The target is a bacterial HicA family toxin from a type II toxin-antitoxin system.

Target sequence: MPKLPVISGQEAARVLERAGFDRLNRKQRGKGSHLLLVRHDPTKLITIPDHRELAPGTLRAIIRQADLSVDRFVELLRG

Starting binder: LYTLLGIEYESKAGYDLAVNITADFIADGKTLADVARDHARDIKALSKADRKAIAAHFKEIRRLDKAGAIVNIPPNQ

Predicted starting complex, target first:
């Protein structure tokens, strides 16, 4: 049974970038309360809360919406 | 020169506006009508080409939203 890691929003965003998402930089505000990620094939936009520690349900939702397994997510996290 | 969601912008101002429109809709929970109204002055200041690109951007955001391709994951879920 794969263990769900305890990580920040920034770390989860980095994993999604490794999975093929691009981070959108909100120039005027510089720092929103959410991180914006876009994937182009198929097109999907996901926000991630910019928290130092994501709640487990929040992280599970991110992994699911990114079309990743927990195992694949953890592989990208450690890579 | 600048591309977002498959739409090309000829100016950085147009591209930056498209990013802000996206963030306002997804992260702030505004309707597209509210976002269009909030940015109306900035849109009118763009070139004709970039105004068309922004119109296409709103259409694409609406399409993606209807298709379930825009996911706002709130904290503590």
């Amino acid at each position: 049974m794969p263990k769900l890691p305890v990580i920040s929003g920034q770390e989860a965003a980095r994993v999604l970038e490794r999975a093929g998402f691009d981070r959108l930089n909100r120039k005027q505000r510089g720092k929103g309360s959410h991180l914006l990620l876009v994937r182009h094939d198929p097109t999907k936009l996901i926000t991630i809360p910019d928290h130092r520690e994501l709640a487990p349900g929040t992280l599970r939702a991110i992994i699911r919406q990114a079309d990743l397994s927990v195992d694949r997510f953890v592989e990208l996290l450690r890579g | 020169l600048y591309t977002l969601l498959g739409i090309e912008y000829e100016s950085k101002a147009g591209y930056d506006l498209a990013v802000n429109i996206t963030a306002d809709f997804i992260a702030d929970g505004k309707t597209l009508a509210d976002v269009a109204r909030d940015h109306a002055r900035d849109i009118k200041a763009l070139s004709k080409a970039d105004r068309k690109a922004i119109a296409a951007h709103f259409k694409e955001i609406r399409r993606l939203d209807k298709a379930g391709a825009i996911v706002n994951i709130p904290p503590n879920q």

All structures and effects of sequence changes described here were predicted by computer, not measured.

The first variant combined A23M, V71I and I73L. In the starting binder, A23 in helix 1 lay against target R26. In strand 3, V71 paired its backbone with target L45 and T47 and touched Q65, while I73 nestled among target I46, A61, I62 and Q65. Predicted binding was essentially unchanged, so the starting design remained the parent. M23 added target L36 and I71 added target K44 and I46, but L73 traded target I46, A61 and Q65 for T47 and P49. Gains and losses may have cancelled.

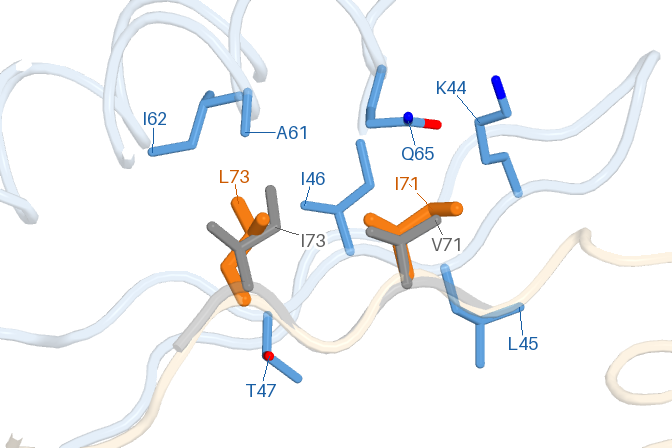
I73L and V71I near target K44, I46, I62 and Q65, with old side chains gray, new ones orange and target residues blue. In every panel, a dashed line is a polar contact in that particular model; the text goes by what most predictions agree on, which may be fewer bonds.

T22F and A69D changed a helix 1 threonine that grazed target L45 and a loop alanine hydrogen-bonded to the same residue, backbone to backbone. The variant underperformed in silico. F22 rested on target L45 and D69 kept the backbone bond, but binder I26 lost target L45, and binder I73 lost target I46 and Q65. The bulky ring may have disturbed the packing, although neither substitution was tested alone.

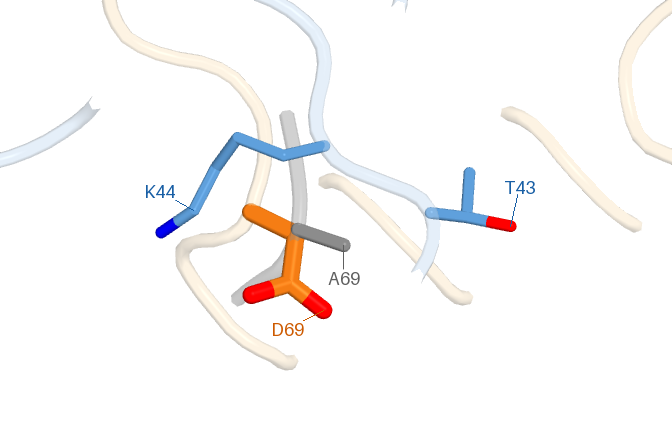
A69D beside target T43 and K44.

Next came L4E, A23I and D28L. L4 in strand 1 had touched target L24, A23 had touched target R26, and D28 in helix 1 had no consistent partner. Predicted binding was reduced. The binder could not be placed reliably on the target, so no contacts could explain the loss.

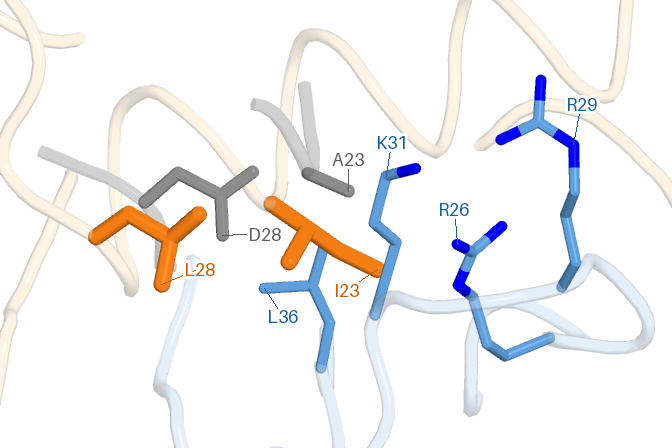
A23I and D28L with target R26, R29, K31 and L36.

V19N replaced a helix 1 valine that skimmed target L24, N25 and R26. The modelled interaction got weaker. N19 only brushed target L24 and N25, and the salt bridge from binder D24 to target R26 disappeared. A polar amide may be a poorer neighbour than valine for the target's leucine.

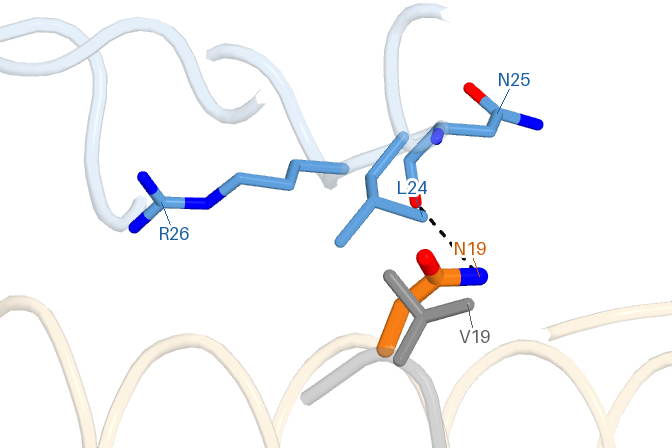
V19N near target L24, N25 and R26.

A69K and V71I altered two residues that paired with the target backbone at L45, with V71 also meeting target T47 and Q65. Together they were predicted to be neutral and were not kept. The backbone bonds survived, as expected of bonds that need no particular side chain, and I71 reached target K44 and I46 without evident benefit.

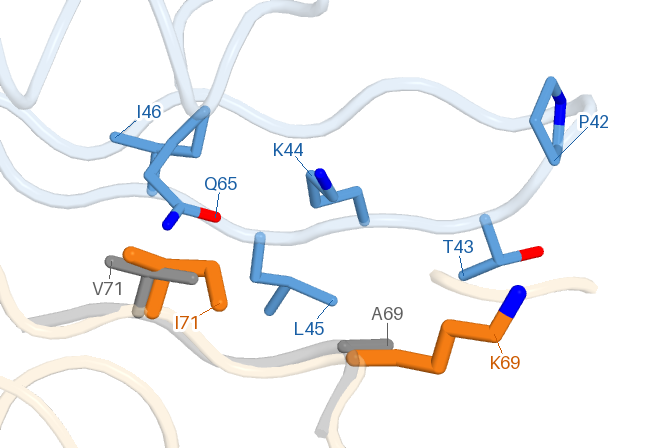
V71I and A69K along target K44, L45 and I46, with Q65 nearby.

A23F and P75D replaced the alanine beside target R26 and a loop proline resting on target P49 and H51. This variant outperformed the parent in silico and took its place. F23 spread across target L24, N25, R26 and L36, while D75 hydrogen-bonded to target H34 and still touched H51. The ring probably filled space that alanine left empty, and aspartate can accept hydrogen bonds from histidine, but their contributions were not separated.

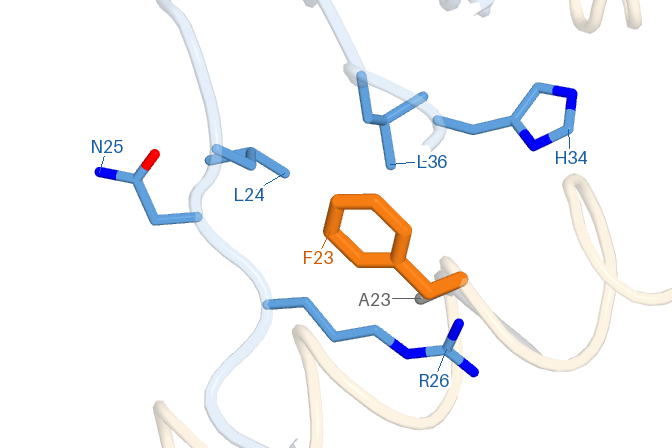
A23F among target L24, N25, R26, H34 and L36.

On this new parent, L5Q changed a loop leucine lightly touching target V38, T43 and L45, and D16Q changed a helix 1 aspartate lying against target K27. The pair was predicted to be deleterious. Q5 stayed peripheral, and Q16 kept its contact and bonded to the backbone of target N25, but binder Q77 lost its bond to target T58. Removing a negative charge beside lysine, or a nonpolar group beside valine and leucine, could explain the cost.

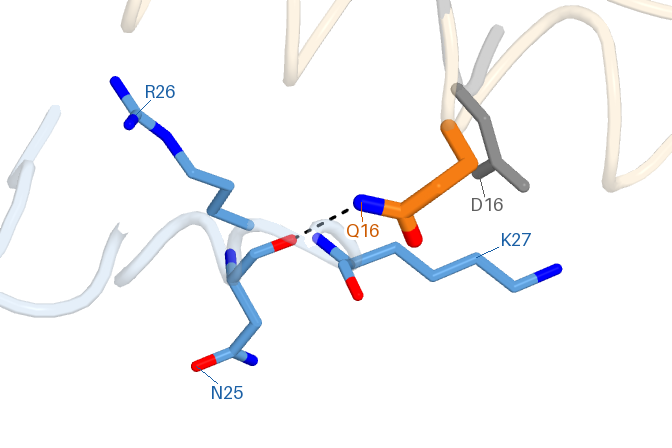
D16Q beside target N25, R26 and K27.

T22L, F23L and H39E were made together. T22 now touched target L36, F23 covered target L24 through R26 and L36, and H39 in helix 2 had no lasting contact. The variant was predicted to bind worse. L22 added target L45 and E39 stayed off the interface, but L23 gave up target L24 and N25, making the missing ring a plausible cause.

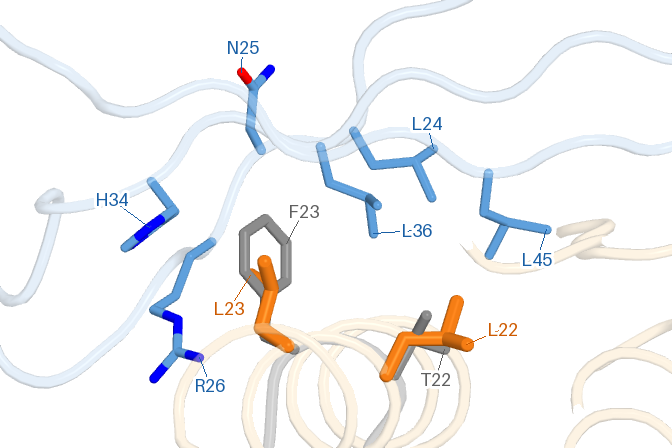
F23L and T22L with target L24, N25, R26, L36 and L45.

L5Y and D16S revisited the leucine at the edge of target V38, T43 and L45 and the aspartate against target K27. Predicted binding fell. Y5 settled onto target V38 and L45, whereas S16 lost hold of the target. Both variants that removed D16 underperformed, suggesting that its charge helped, though both also changed L5.

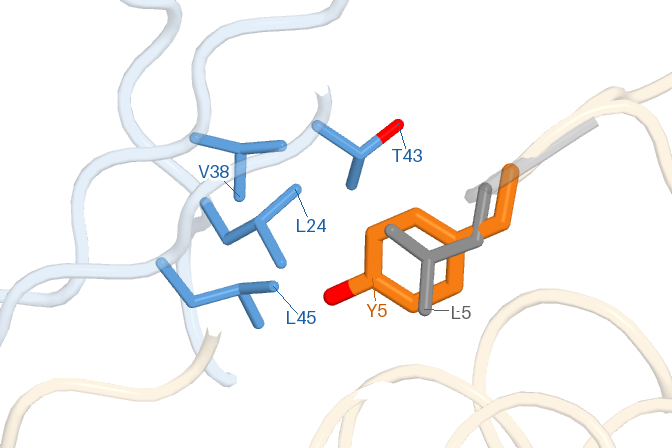
L5Y near target L24, V38, T43 and L45.

F23D and I73Y replaced the ring over target L24 and L36 and the isoleucine then contacting target T47, T58, A61 and I62. The modelled interaction weakened. D23 formed a salt bridge with target R26 and a hydrogen bond with H34, but binder D24 and D28 lost their own bridges to that arginine. Y73 kept a backbone bond to target T47 yet packed only against P49. The new polar contacts apparently could not repay the lost packing and bridges.

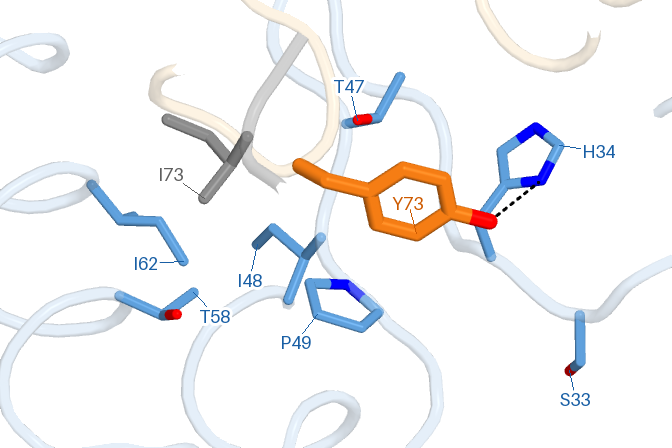
I73Y with target T47, P49, T58 and I62.

N20Q and I70F changed a helix 1 asparagine that brushed target R26 and K27 and a strand 3 isoleucine lying on target L45. Predicted binding stayed about level, and the parent was retained. Q20 remained marginal, and F70 kept the same partner. Small gains around binder V71 came with losses at F23, D24 and I73, perhaps offsetting each other.

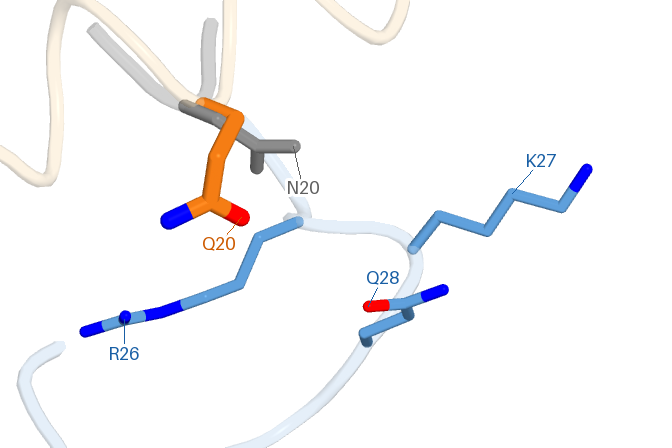
N20Q beside target R26, K27 and Q28.

Another variant carried Y15L, F23L and N72H. Y15 in helix 1 had grazed target L24, F23 had covered the patch around it, and N72 in strand 3 had hydrogen-bonded to target T47. Predicted binding was sharply reduced. Neither L15 nor H72 held a stable contact, and L23 again reached only target R26 and L36. Weakening the helix and strand contacts at once may explain the size of the drop.

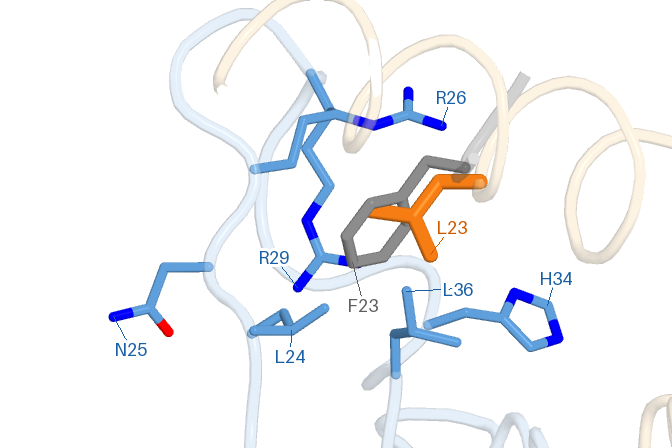
F23L among target L24, N25, R26 and L36.

T22L was then made alone, at the threonine touching target L36. It was predicted to be beneficial and was carried forward. L22 spanned target L36 and L45, a good chemical match for two leucines, and perhaps an easier fit than the earlier phenylalanine. The loss with T22L, F23L and H39E therefore probably came from one of the other two substitutions, most plausibly F23L.

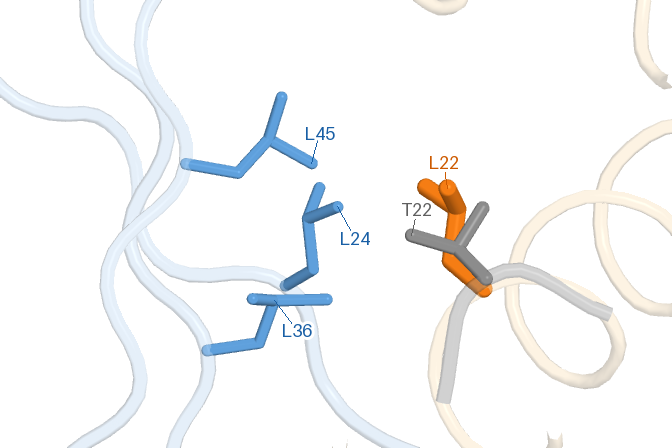
T22L with target L24, L36 and L45.

L1Q, D42E and P74L followed. Neither the N-terminal L1 nor D42 in helix 2 engaged the target consistently, and the loop residue P74 just reached target T58. Predicted binding improved, and the variant became the parent. Q1 and E42 stayed uninvolved, but the L74 backbone bonded to target T58, binder I73 paired with the backbone of target T47, and binder D75 bonded to that of target A55. Replacing proline frees a backbone NH and loosens the chain, which may have let this segment settle, although P74L was not isolated.

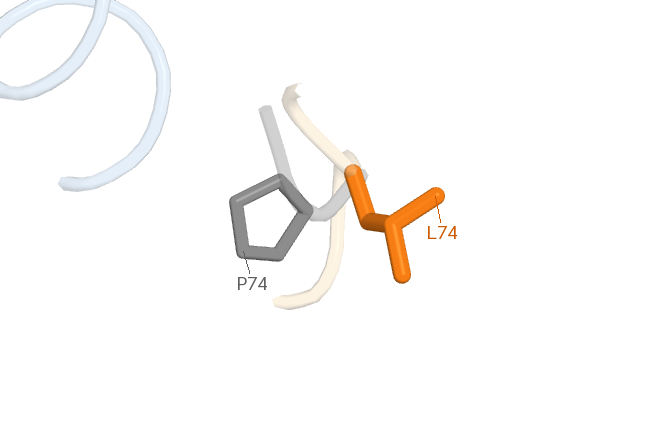
P74L, with no target residue near enough to be drawn.

V71Y replaced the strand 3 valine that paired with target L45 and T47 and touched Q65. It underperformed in silico. Y71 added packing on target K44 and I46 and a hydrogen bond to Q65, but binder I73 no longer paired backbone to backbone with target T47. Since isoleucine had seemed tolerated here, the strand may prefer a compact, beta-branched residue.

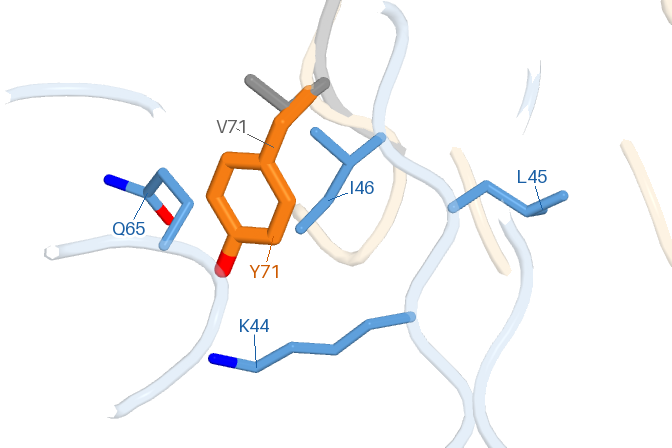
V71Y against target K44, L45, I46 and Q65.

N72H, on its own, changed the asparagine that hydrogen-bonded to target T47. The variant was predicted to bind worse. H72 made only glancing contact with that threonine, and binder I73 lost both its backbone pairing there and its packing on target I46 and Q65. The asparagine's bond probably helped hold its neighbour in position.

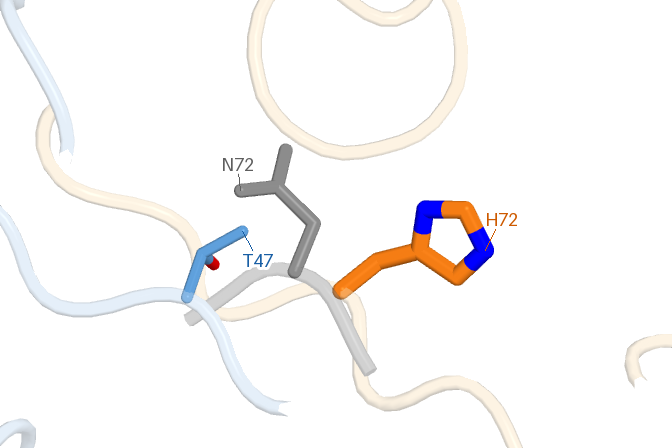
N72H beside target T47.

The best design overall carried L1Q, T22L, F23 from A23F, D42E, P74L and P75D. It was predicted to bind far better than the starting binder, with a confidently modelled interface.

Final binder: QYTLLGIEYESKAGYDLAVNILFDFIADGKTLADVARDHAREIKALSKADRKAIAAHFKEIRRLDKAGAIVNILDNQ

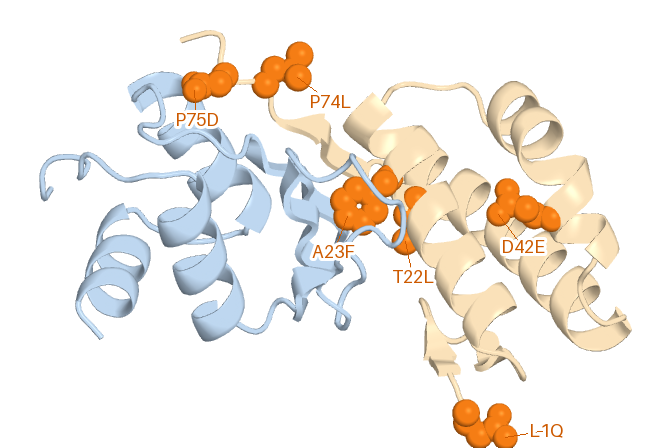
The final complex, with the target pale blue, the binder pale orange and side chains that differ from the start as orange spheres.

For this target, the predictions favored a binder that combined a packed helix with a paired strand. On helix 1, they favored leucine at 22 against target L36 and L45, and phenylalanine at 23 across target L24, N25, R26 and L36. Binder I26 extended this nonpolar face, and acidic D16 and D28 flanked it beside target K27 and R26.

Along the strand, the preferred pattern was backbone pairing with target L45 and T47, a beta-branched residue at 71, asparagine at 72, and isoleucine at 73 reaching target I46, A61, I62 and Q65. In the following loop, the favored variants replaced the prolines with L74, whose backbone bonded to target T58, and D75, which ended up bonded to target H51, A55 and T58.

The predictions argued against asparagine at binder position 19, tyrosine at 71 and histidine at 72. Less directly, through combined substitutions, they also disfavored losing the ring at 23, removing the charge at 16 or placing tyrosine at 73. Extra contacts tended not to improve predicted binding when they came at the expense of existing packing or strand pairing.